# Side chains at the interface of a minibinder and a sigma-70 region 4 protein

The target is an RNA polymerase sigma-70 region 4 domain-containing protein from Clostridia, and the sequence used here may be a single domain of it. The binding site lies across several helices, where aromatic and aliphatic side chains sit among charged ones.

Target sequence: MLAKEVLRNSMDLNRRIKEQSVIYQDWKAMAMEIDEDEIHEIVEAAWDDLIASIRLKRKLEELIMANHNADQREILRLRYLYAATWDAIADELNDSVAWVKEQYQKALKKLSAETTESCKGCDCCAEEM

The binder is a 63-residue minibinder that meets this site with two helices.

Starting sequence: SRRERIERLIAQLLRIYRPKLAETAEAFAAADPGGPLGRALRRRYMALIDGLVDALIATEANV

Predicted structure:
């Protein structure tokens, strides 16, 4: 999966994983009371969604940790894991929105370079957008 | 089974984290979001989600 696609799919990812775990648990509890194939199929789909999101977060964390700049890592975390607004990120880092956006663009350039390199050697890459 | 172990951990984690997340969100809704209390509650909420999600990821990776 391209880093661009990982980022695009990761918006608000921590909250999504939390909500997916709740959805899974609620359907699992229902399946314990209602032993129907259709309910079990929903449980399986919810499980697959949760596991996919957990694996997506692992990929996102690997991409973030490859960046050696602590401010850029924190900007990516706040932006993608929590869908934080630029104002909220700037307030958290005690810096200007302009500086935060500049650091964010530098972080994206690093990720694009790494994605391009990986993509050249991988048959499993999706089409580029 | 591996899956059963993950399922039990999900249930245990949600039992711990859901009430804490709900309490924090309720307090934040009543607080001035730009004030020191609002900022601290936002940080606590994010830390709780971080803890839950990190535990889920660690369980999936090791099972």
């Amino acid at each position: 999966m391209l880093a661009k696609e990982v980022l695009r799919n990761s918006m608000d990812l921590n909250r999504r994983i939390k909500e997916q775990s709740v959805i899974y648990q609620d359907w699992k509890a229902m399946a314990m009371e209602i032993d129907e194939d259709e309910i079990h199929e929903i449980v399986e789909a919810a499980w697959d969604d949760l596991i996919a999101s957990i694996r997506l977060k692992r990929k996102l964390e690997e991409l973030i940790m490859a960046n050696h700049n602590a401010d850029q890592r924190e900007i990516l975390r706040l932006r993608y894991l929590y869908a934080a607004t630029w104002d909220a990120i700037a307030d958290e880092l005690n810096d200007s929105v302009a500086w935060v956006k500049e650091q964010y663009q530098k972080a994206l350039k690093k990720l694009s370079a790494e994605t391009t390199e990986s993509c050249k050697g991988c048959d499993c890459c999706a089409e580029e957008m | 089974s591996r899956r059963e172990r993950i399922e039990r951990l999900i249930a245990q984690l949600l039992r711990i984290y859901r009430p804490k997340l709900a309490e924090t969100a309720e307090a934040f809704a009543a607080a001035d979001p730009g004030g020191p209390l609002g900022r601290a509650l936002r940080r606590r909420y994010m830390a709780l989600i971080d803890g839950l999600v990190d535990a889920l990821i660690a369980t999936e990776a090791n099972v």

All structures and binding outcomes here are computed predictions, and none comes from an experiment. Each mutant carries one swap in the binder and is compared with the reference, meaning the best design so far, initially the starting sequence.

## Target D26 and the surface facing helix 2

Does R18A hurt the binder's predicted binding?

Result: Yes, it is predicted to hurt. In the reference, R18 on binder helix 1 rests against target V22 and forms a salt bridge with target D26. Alanine has neither the reach nor the charge for this, which probably explains the loss, although the mutant cannot be placed on the target with confidence.

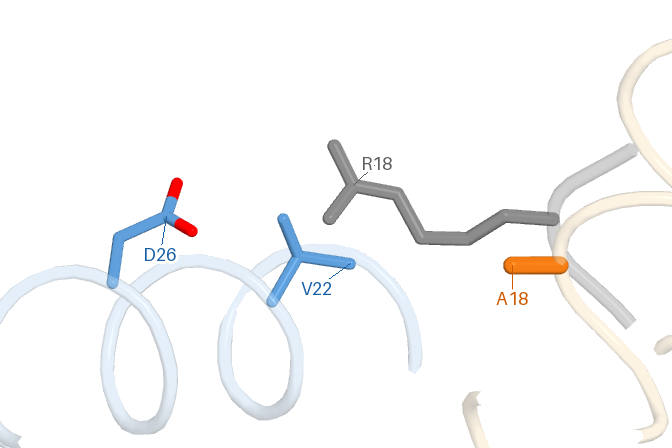
The R18A swap beside target V22 and D26, with the old side chain in gray, the new one in orange and target residues in blue. Only one of the repeated predictions is pictured each time, with dashes for its possible hydrogen bonds; the text counts only contacts that most of the models share.

Is the M46A mutant a weaker or stronger partner for the target?

Result: Weaker, the prediction suggests. M46 on binder helix 2 lies against target L78 and Y82, with a backbone hydrogen bond to Y82. The mutant has no reliable modelled position, but a lone methyl group would presumably leave this patch poorly covered.

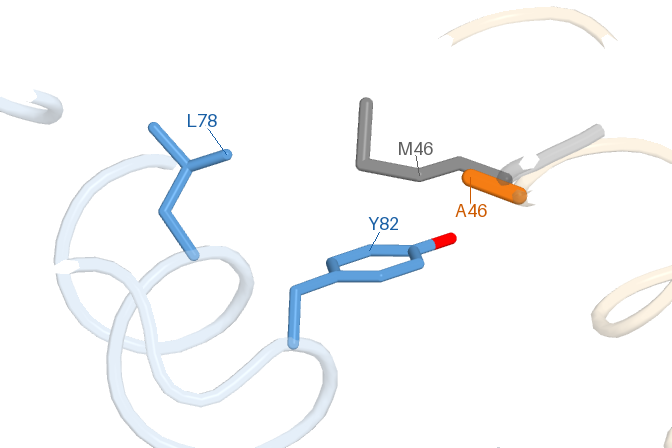
The M46A swap with target L78 and Y82.

Which word fits the V53I mutant's predicted binding, stronger or weaker?

Result: Weaker, as modelled. V53 on binder helix 2 fits among target N14, I17 and K57. Isoleucine is similarly branched and only one carbon larger, so the space may be tight. The mutant's placement is too uncertain to confirm any crowding.

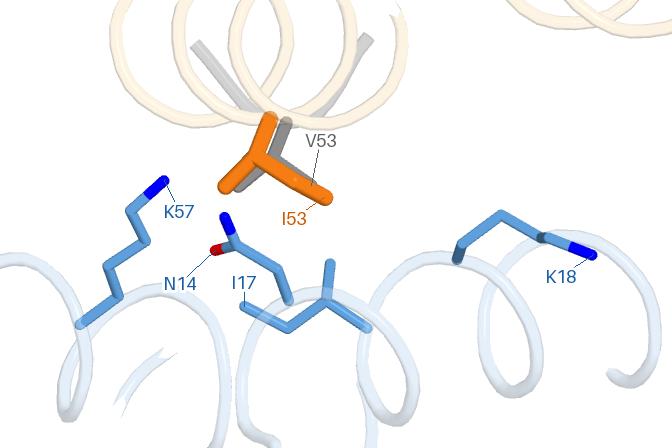
The V53I swap among target N14, I17, K18 and K57.

Is E60R any cause for worry about binding?

Result: Yes, binding is predicted to worsen greatly. E60 on binder helix 2 touches target I54 and forms salt bridges with target R55 and R58. No dependable complex emerges for the mutant, but repulsion is a likely cause, since the swap brings a positive charge toward those arginines.

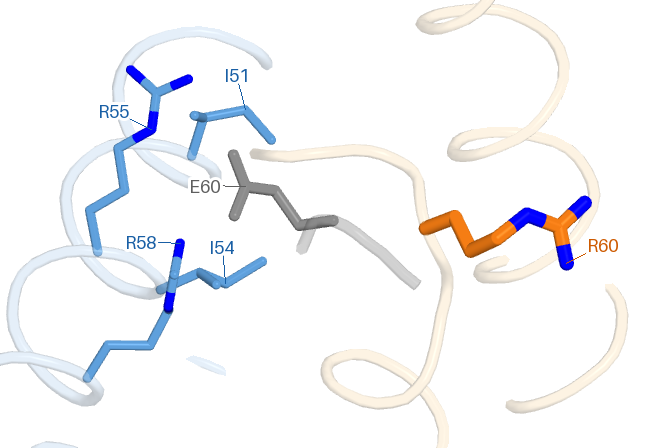
The E60R mutant laid onto the earlier design's pose, near target I51, I54, R55 and R58.

Would the L56N mutant bind the target less well than the reference?

Result: Yes, far less well, by prediction. L56 on binder helix 2 only grazes target I17, S21 and I54, and the mutant's position is unresolved, so the contacts do not explain so large a loss. Asparagine is polar and a poor helix former, and it may unsettle the binder itself.

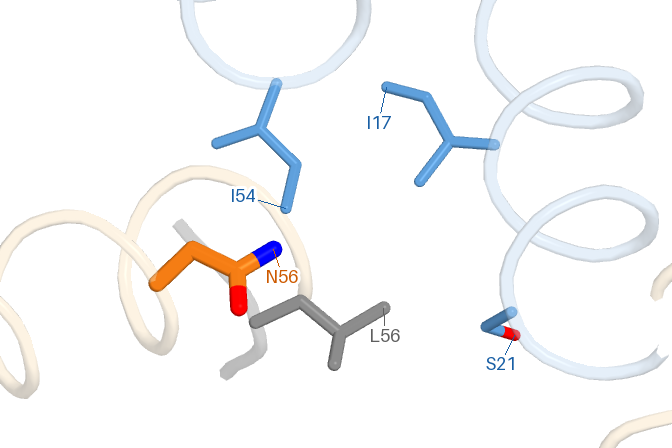
The L56N mutant laid onto the earlier design's pose, near target I17, S21 and I54.

How would you characterise the binding outcome of A61M?

Result: Impaired binding is predicted. A61, near the end of binder helix 2, makes only glancing contact with target R58. A long nonpolar side chain may be hard to accommodate there, but without a trustworthy model of the mutant complex the cause stays open.

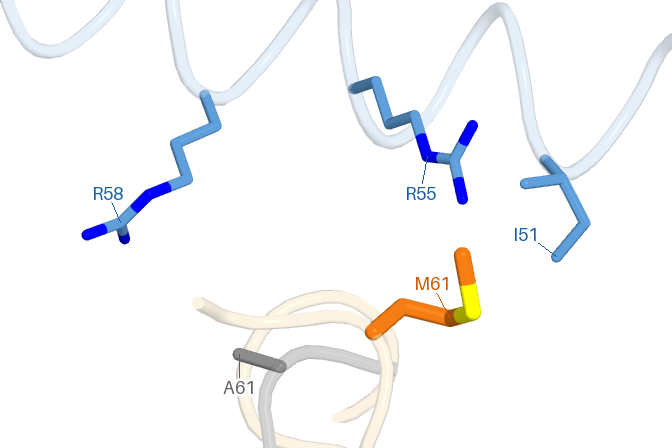
The A61M swap with target I51, R55 and R58.

## The charged side chains of helix 1

Does R18M hurt binding in the model?

Result: Yes, modelled binding suffers. Methionine is long enough that it might rest on target V22 as binder R18 does, but it cannot pair with target D26. The mutant's placement is uncertain, yet losses with both alanine and methionine suggest that the positive charge matters.

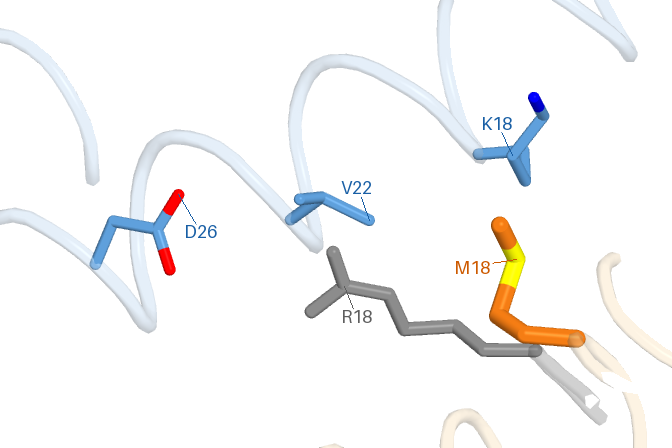
The R18M swap with target K18, V22 and D26.

Does E7I make the binder a weaker or stronger partner?

Result: Much weaker, according to the prediction. E7 on binder helix 1 lies against target Y24 and W47, hydrogen bonds to Y24 and forms a salt bridge with target K28. Isoleucine can make neither polar interaction, a plausible reason for the drop, though the mutant finds no convincing position on the target.

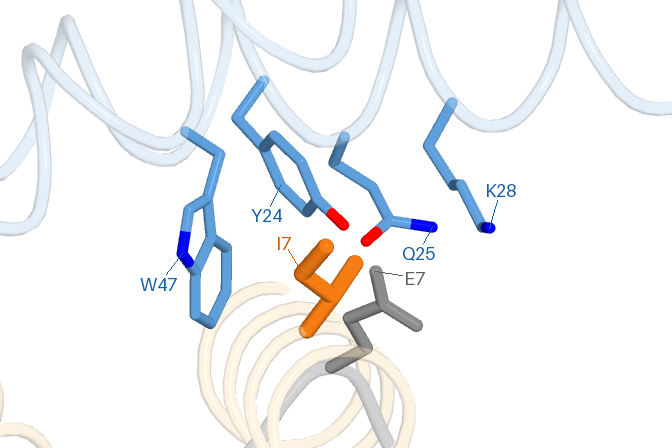
The E7I mutant laid onto the earlier design's pose, near target Y24, Q25, K28 and W47.

## The target's aromatic residues and K57

Stronger or weaker: which describes the M46R mutant's binding?

Result: Far stronger, as predicted. Binder M46 contacts target L78 and Y82, whereas the new arginine is seen only against Y82, so these contacts do not explain the gain. Arginine keeps a long stalk for packing and adds a positive tip, which may suit the nearby target E92. M46R is carried forward into the new reference.

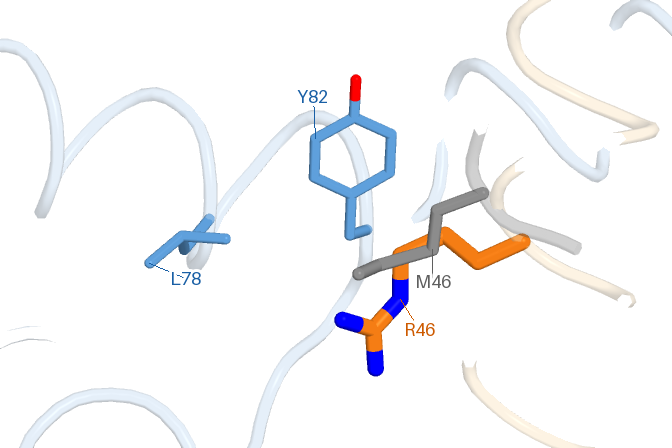
The M46R swap with target L78 and Y82.

Should D54M raise any concern about binding?

Result: Yes, binding is expected to worsen sharply. In this reference, D54 on binder helix 2 only brushes target K57, and methionine merely brushes target K57 and E61. Elsewhere, binder D50 gains a salt bridge with K57 but loses a hydrogen bond and packing with target Y82. Removing the acid at position 54 may draw D50 away from a more useful partner.

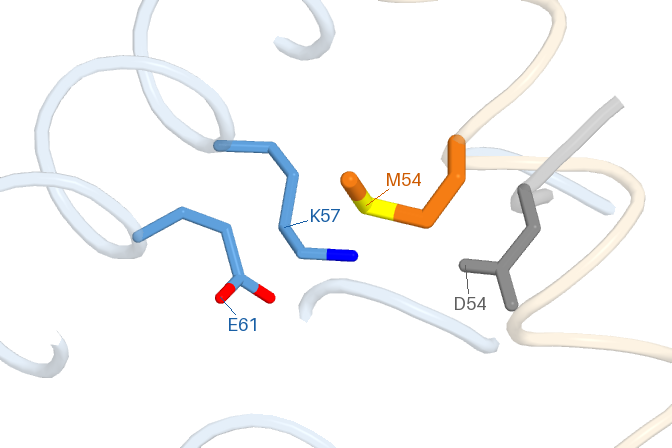
The D54M swap with target K57 and E61.

Would the I10F mutant bind less well than the reference?

Result: No, it is predicted to bind better. I10 on binder helix 1 leans on target Y24, while phenylalanine reaches target W47, L50 and I54. The larger ring seems to fill this hydrophobic patch well enough to outweigh a lost contact between binder L14 and target V22. I10F joins M46R in the reference.

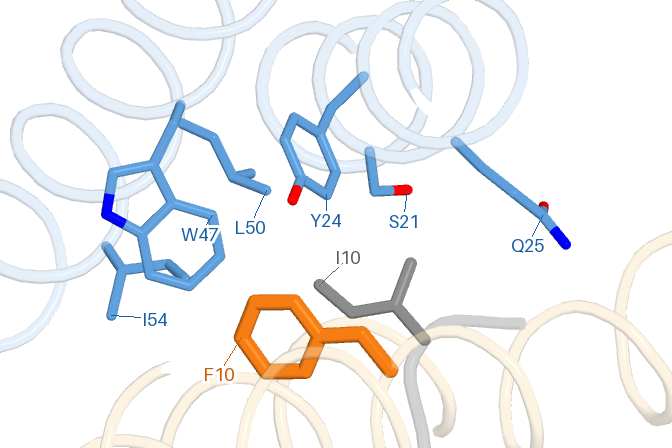
The I10F swap among target S21, Y24, Q25, W47, L50 and I54.

What is the binding outcome of R46M?

Result: Predicted binding is impaired. In the current reference, binder R46 has packing and a backbone hydrogen bond with target Y82, plus a salt bridge with target E92. Methionine keeps the Y82 interactions and touches target R15, but gives up the salt bridge. Binder I49 also loses its packing against Y82, and binder D50 its backbone hydrogen bond to it. Arginine thus appears to supply a useful charge and to help seat its neighbours.

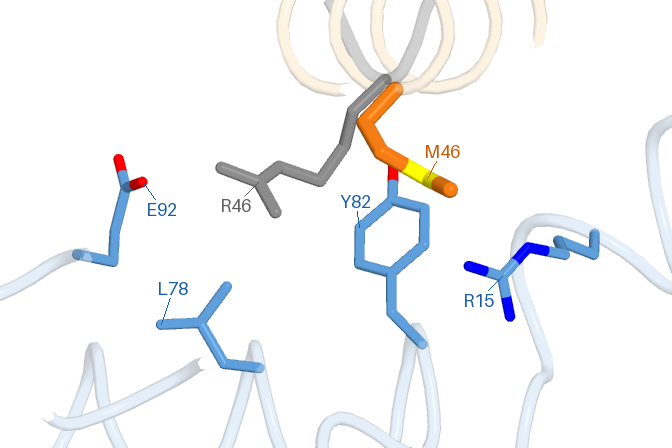
The R46M swap with target R15, L78, Y82 and E92.

Does E7M hurt the binder's predicted binding?

Result: Yes, the predicted loss is large. Methionine still lies against target Y24 and W47 and also touches target K28, but the hydrogen bond and salt bridge of binder E7 are gone. Binder E60 also loses contact with target I54. Since local packing survives, the polar interactions look like the main value of E7.

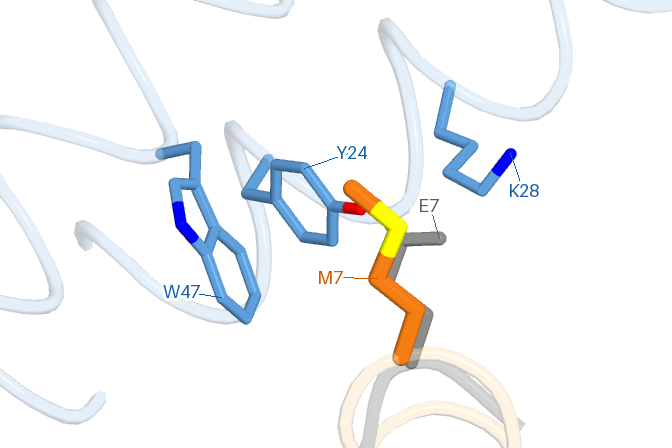
The E7M swap with target Y24, K28 and W47.

## Where helix 2 meets target K18, I54 and R58

Is the L52A mutant a weaker or stronger partner for the target?

Result: Far weaker, it appears from the prediction. L52 on binder helix 2 sits against target K18, whose hydrocarbon stalk offers a nonpolar surface despite its charged tip. Alanine is probably too short to cover it, though the mutant complex is too uncertain to show this.

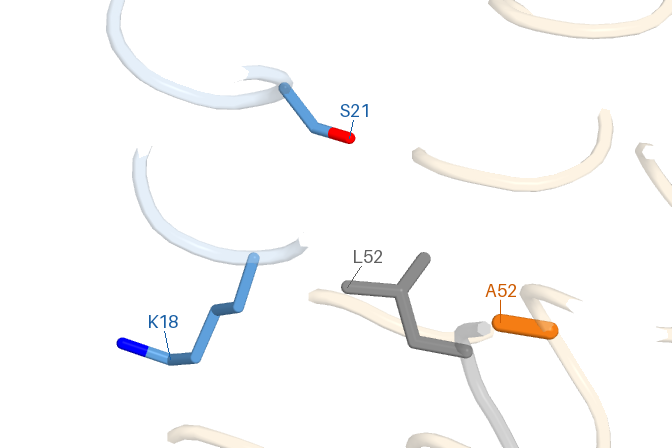
The L52A swap with target K18 and S21.

Which word suits the I57V mutant's binding, stronger or weaker?

Result: Stronger, as computed. On binder helix 2, valine touches target I54, K57 and R58 just as isoleucine does. The only new feature is that binder R2 comes close to the like-charged target R55, so the contacts do not account for the gain. The smaller side chain may simply fit more easily. I57V is carried forward with I10F and M46R.

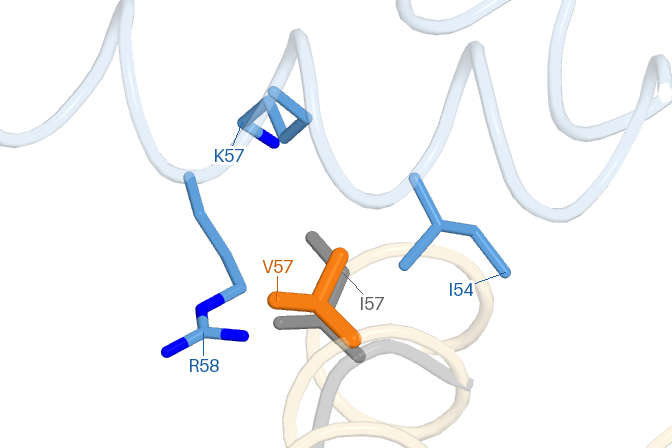
The I57V swap with target I54, K57 and R58.

Is there reason to worry about binding with E60F?

Result: No, it seems to leave predicted binding about the same. Phenylalanine gives up the salt bridges of binder E60 with target R55 and R58, and lies against target I51, I54 and R55. Binder R2 is also no longer close to R55. Added packing and reduced repulsion may offset the lost charge pairs. The reference keeps E60.

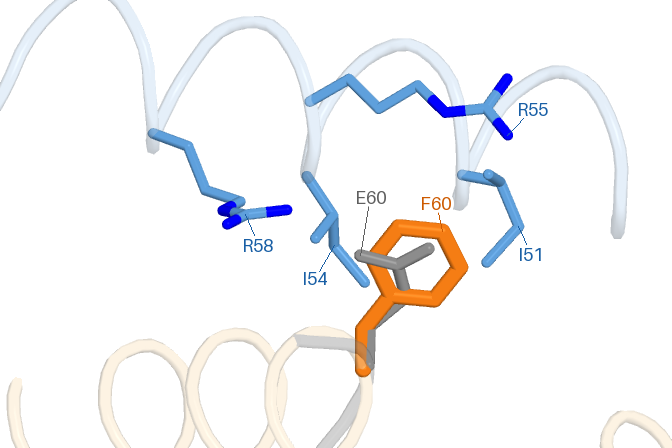
The E60F swap with target I51, I54, R55 and R58.

## The target's tyrosines and R58

Would the R46A mutant bind the target less well than the reference?

Result: Yes, it is expected to bind far less well. Binder R46 here rests on target L78 and Y82, with a backbone hydrogen bond to Y82 and a salt bridge to target E92. Alanine holds no lasting contact with the target, and binder I49 and D50 again lose interactions with Y82. A new contact between binder V53 and target K57 evidently cannot compensate. Both length and charge seem to count at position 46.

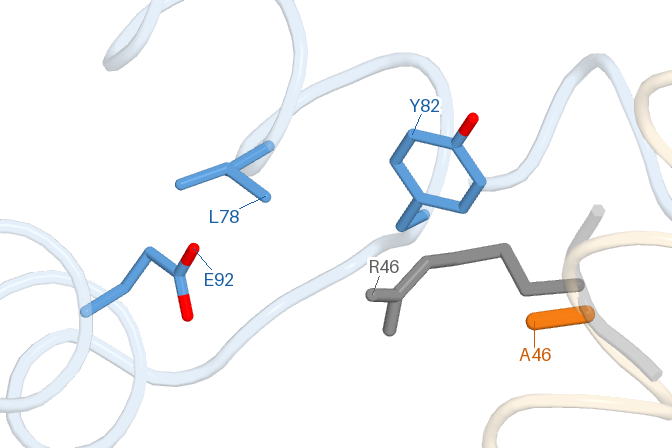
The R46A swap with target L78, Y82 and E92.

How is the binding outcome of E7V best described?

Result: Severely impaired binding is predicted. Valine touches target K28 and W47, but loses the salt bridge to K28 and the contacts that binder E7 makes with target Y24. The hydrogen bond from binder Y45 to target K18 also disappears. As with isoleucine and methionine, nonpolar packing seems a poor substitute for the carboxylate.

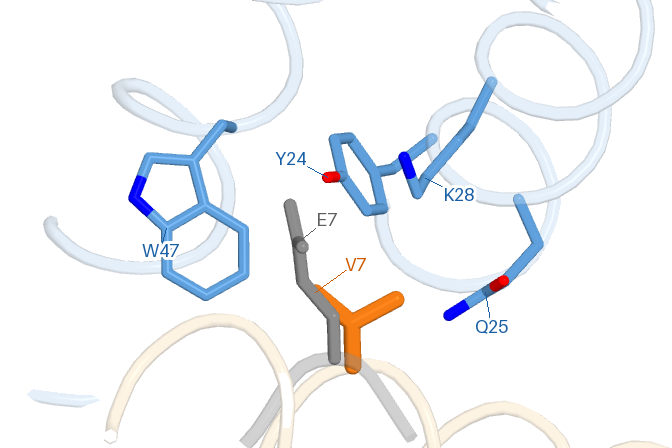
The E7V swap with target Y24, Q25, K28 and W47.

Does A61E hurt the binder's modelled binding?

Result: No, predicted binding is essentially unchanged. Binder A61 now rests against target R58, and glutamate does the same without forming a salt bridge. An opposite charge nearby does not guarantee a useful pair. The reference keeps A61.

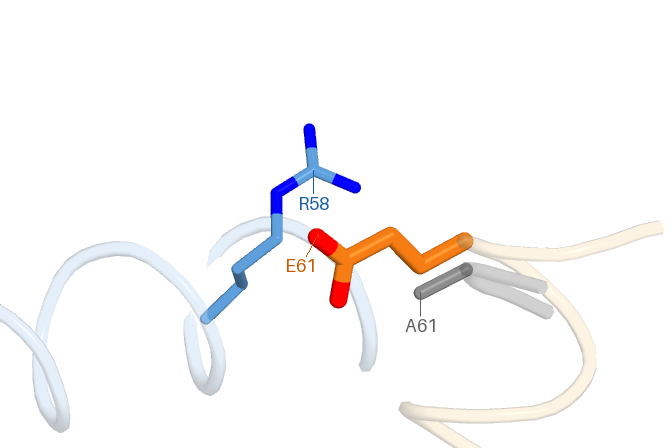
The A61E swap with target R58.

## The whole interface

The best design in the series carries I10F, M46R and I57V. It is predicted to bind far better than the starting design, and its interface is modelled with confidence.

Final sequence: SRRERIERLFAQLLRIYRPKLAETAEAFAAADPGGPLGRALRRRYRALIDGLVDALVATEANV

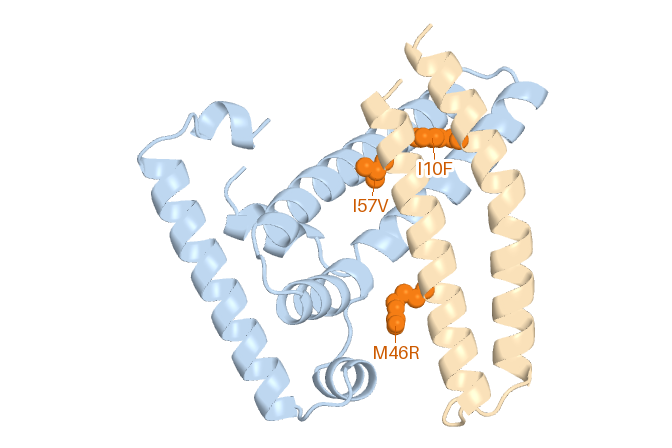
The whole final complex, with the target in pale blue, the binder in pale orange and the side chains that differ from the start as orange spheres.

On binder helix 1, the predictions favor glutamate at position 7 for target Y24 and K28, phenylalanine at 10 for target W47, L50 and I54, and arginine at 18 for target V22 and D26.

On binder helix 2, they favor arginine at 46, where it can both cover target Y82 and pair with target E92. Aspartate is preferred to methionine at 54, perhaps because it leaves binder D50 free to engage Y82. Leucine suits positions 52 and 56, and valine does better than isoleucine at both 53 and 57. The end of the helix allows some choice, with glutamate or phenylalanine at 60 and alanine or glutamate at 61.

The predictions argue against nonpolar replacements at binder positions 7, 18 and 54, alanine at 46 or 52, asparagine at 56, methionine at 61, and a positive charge at 60 facing the target's arginines.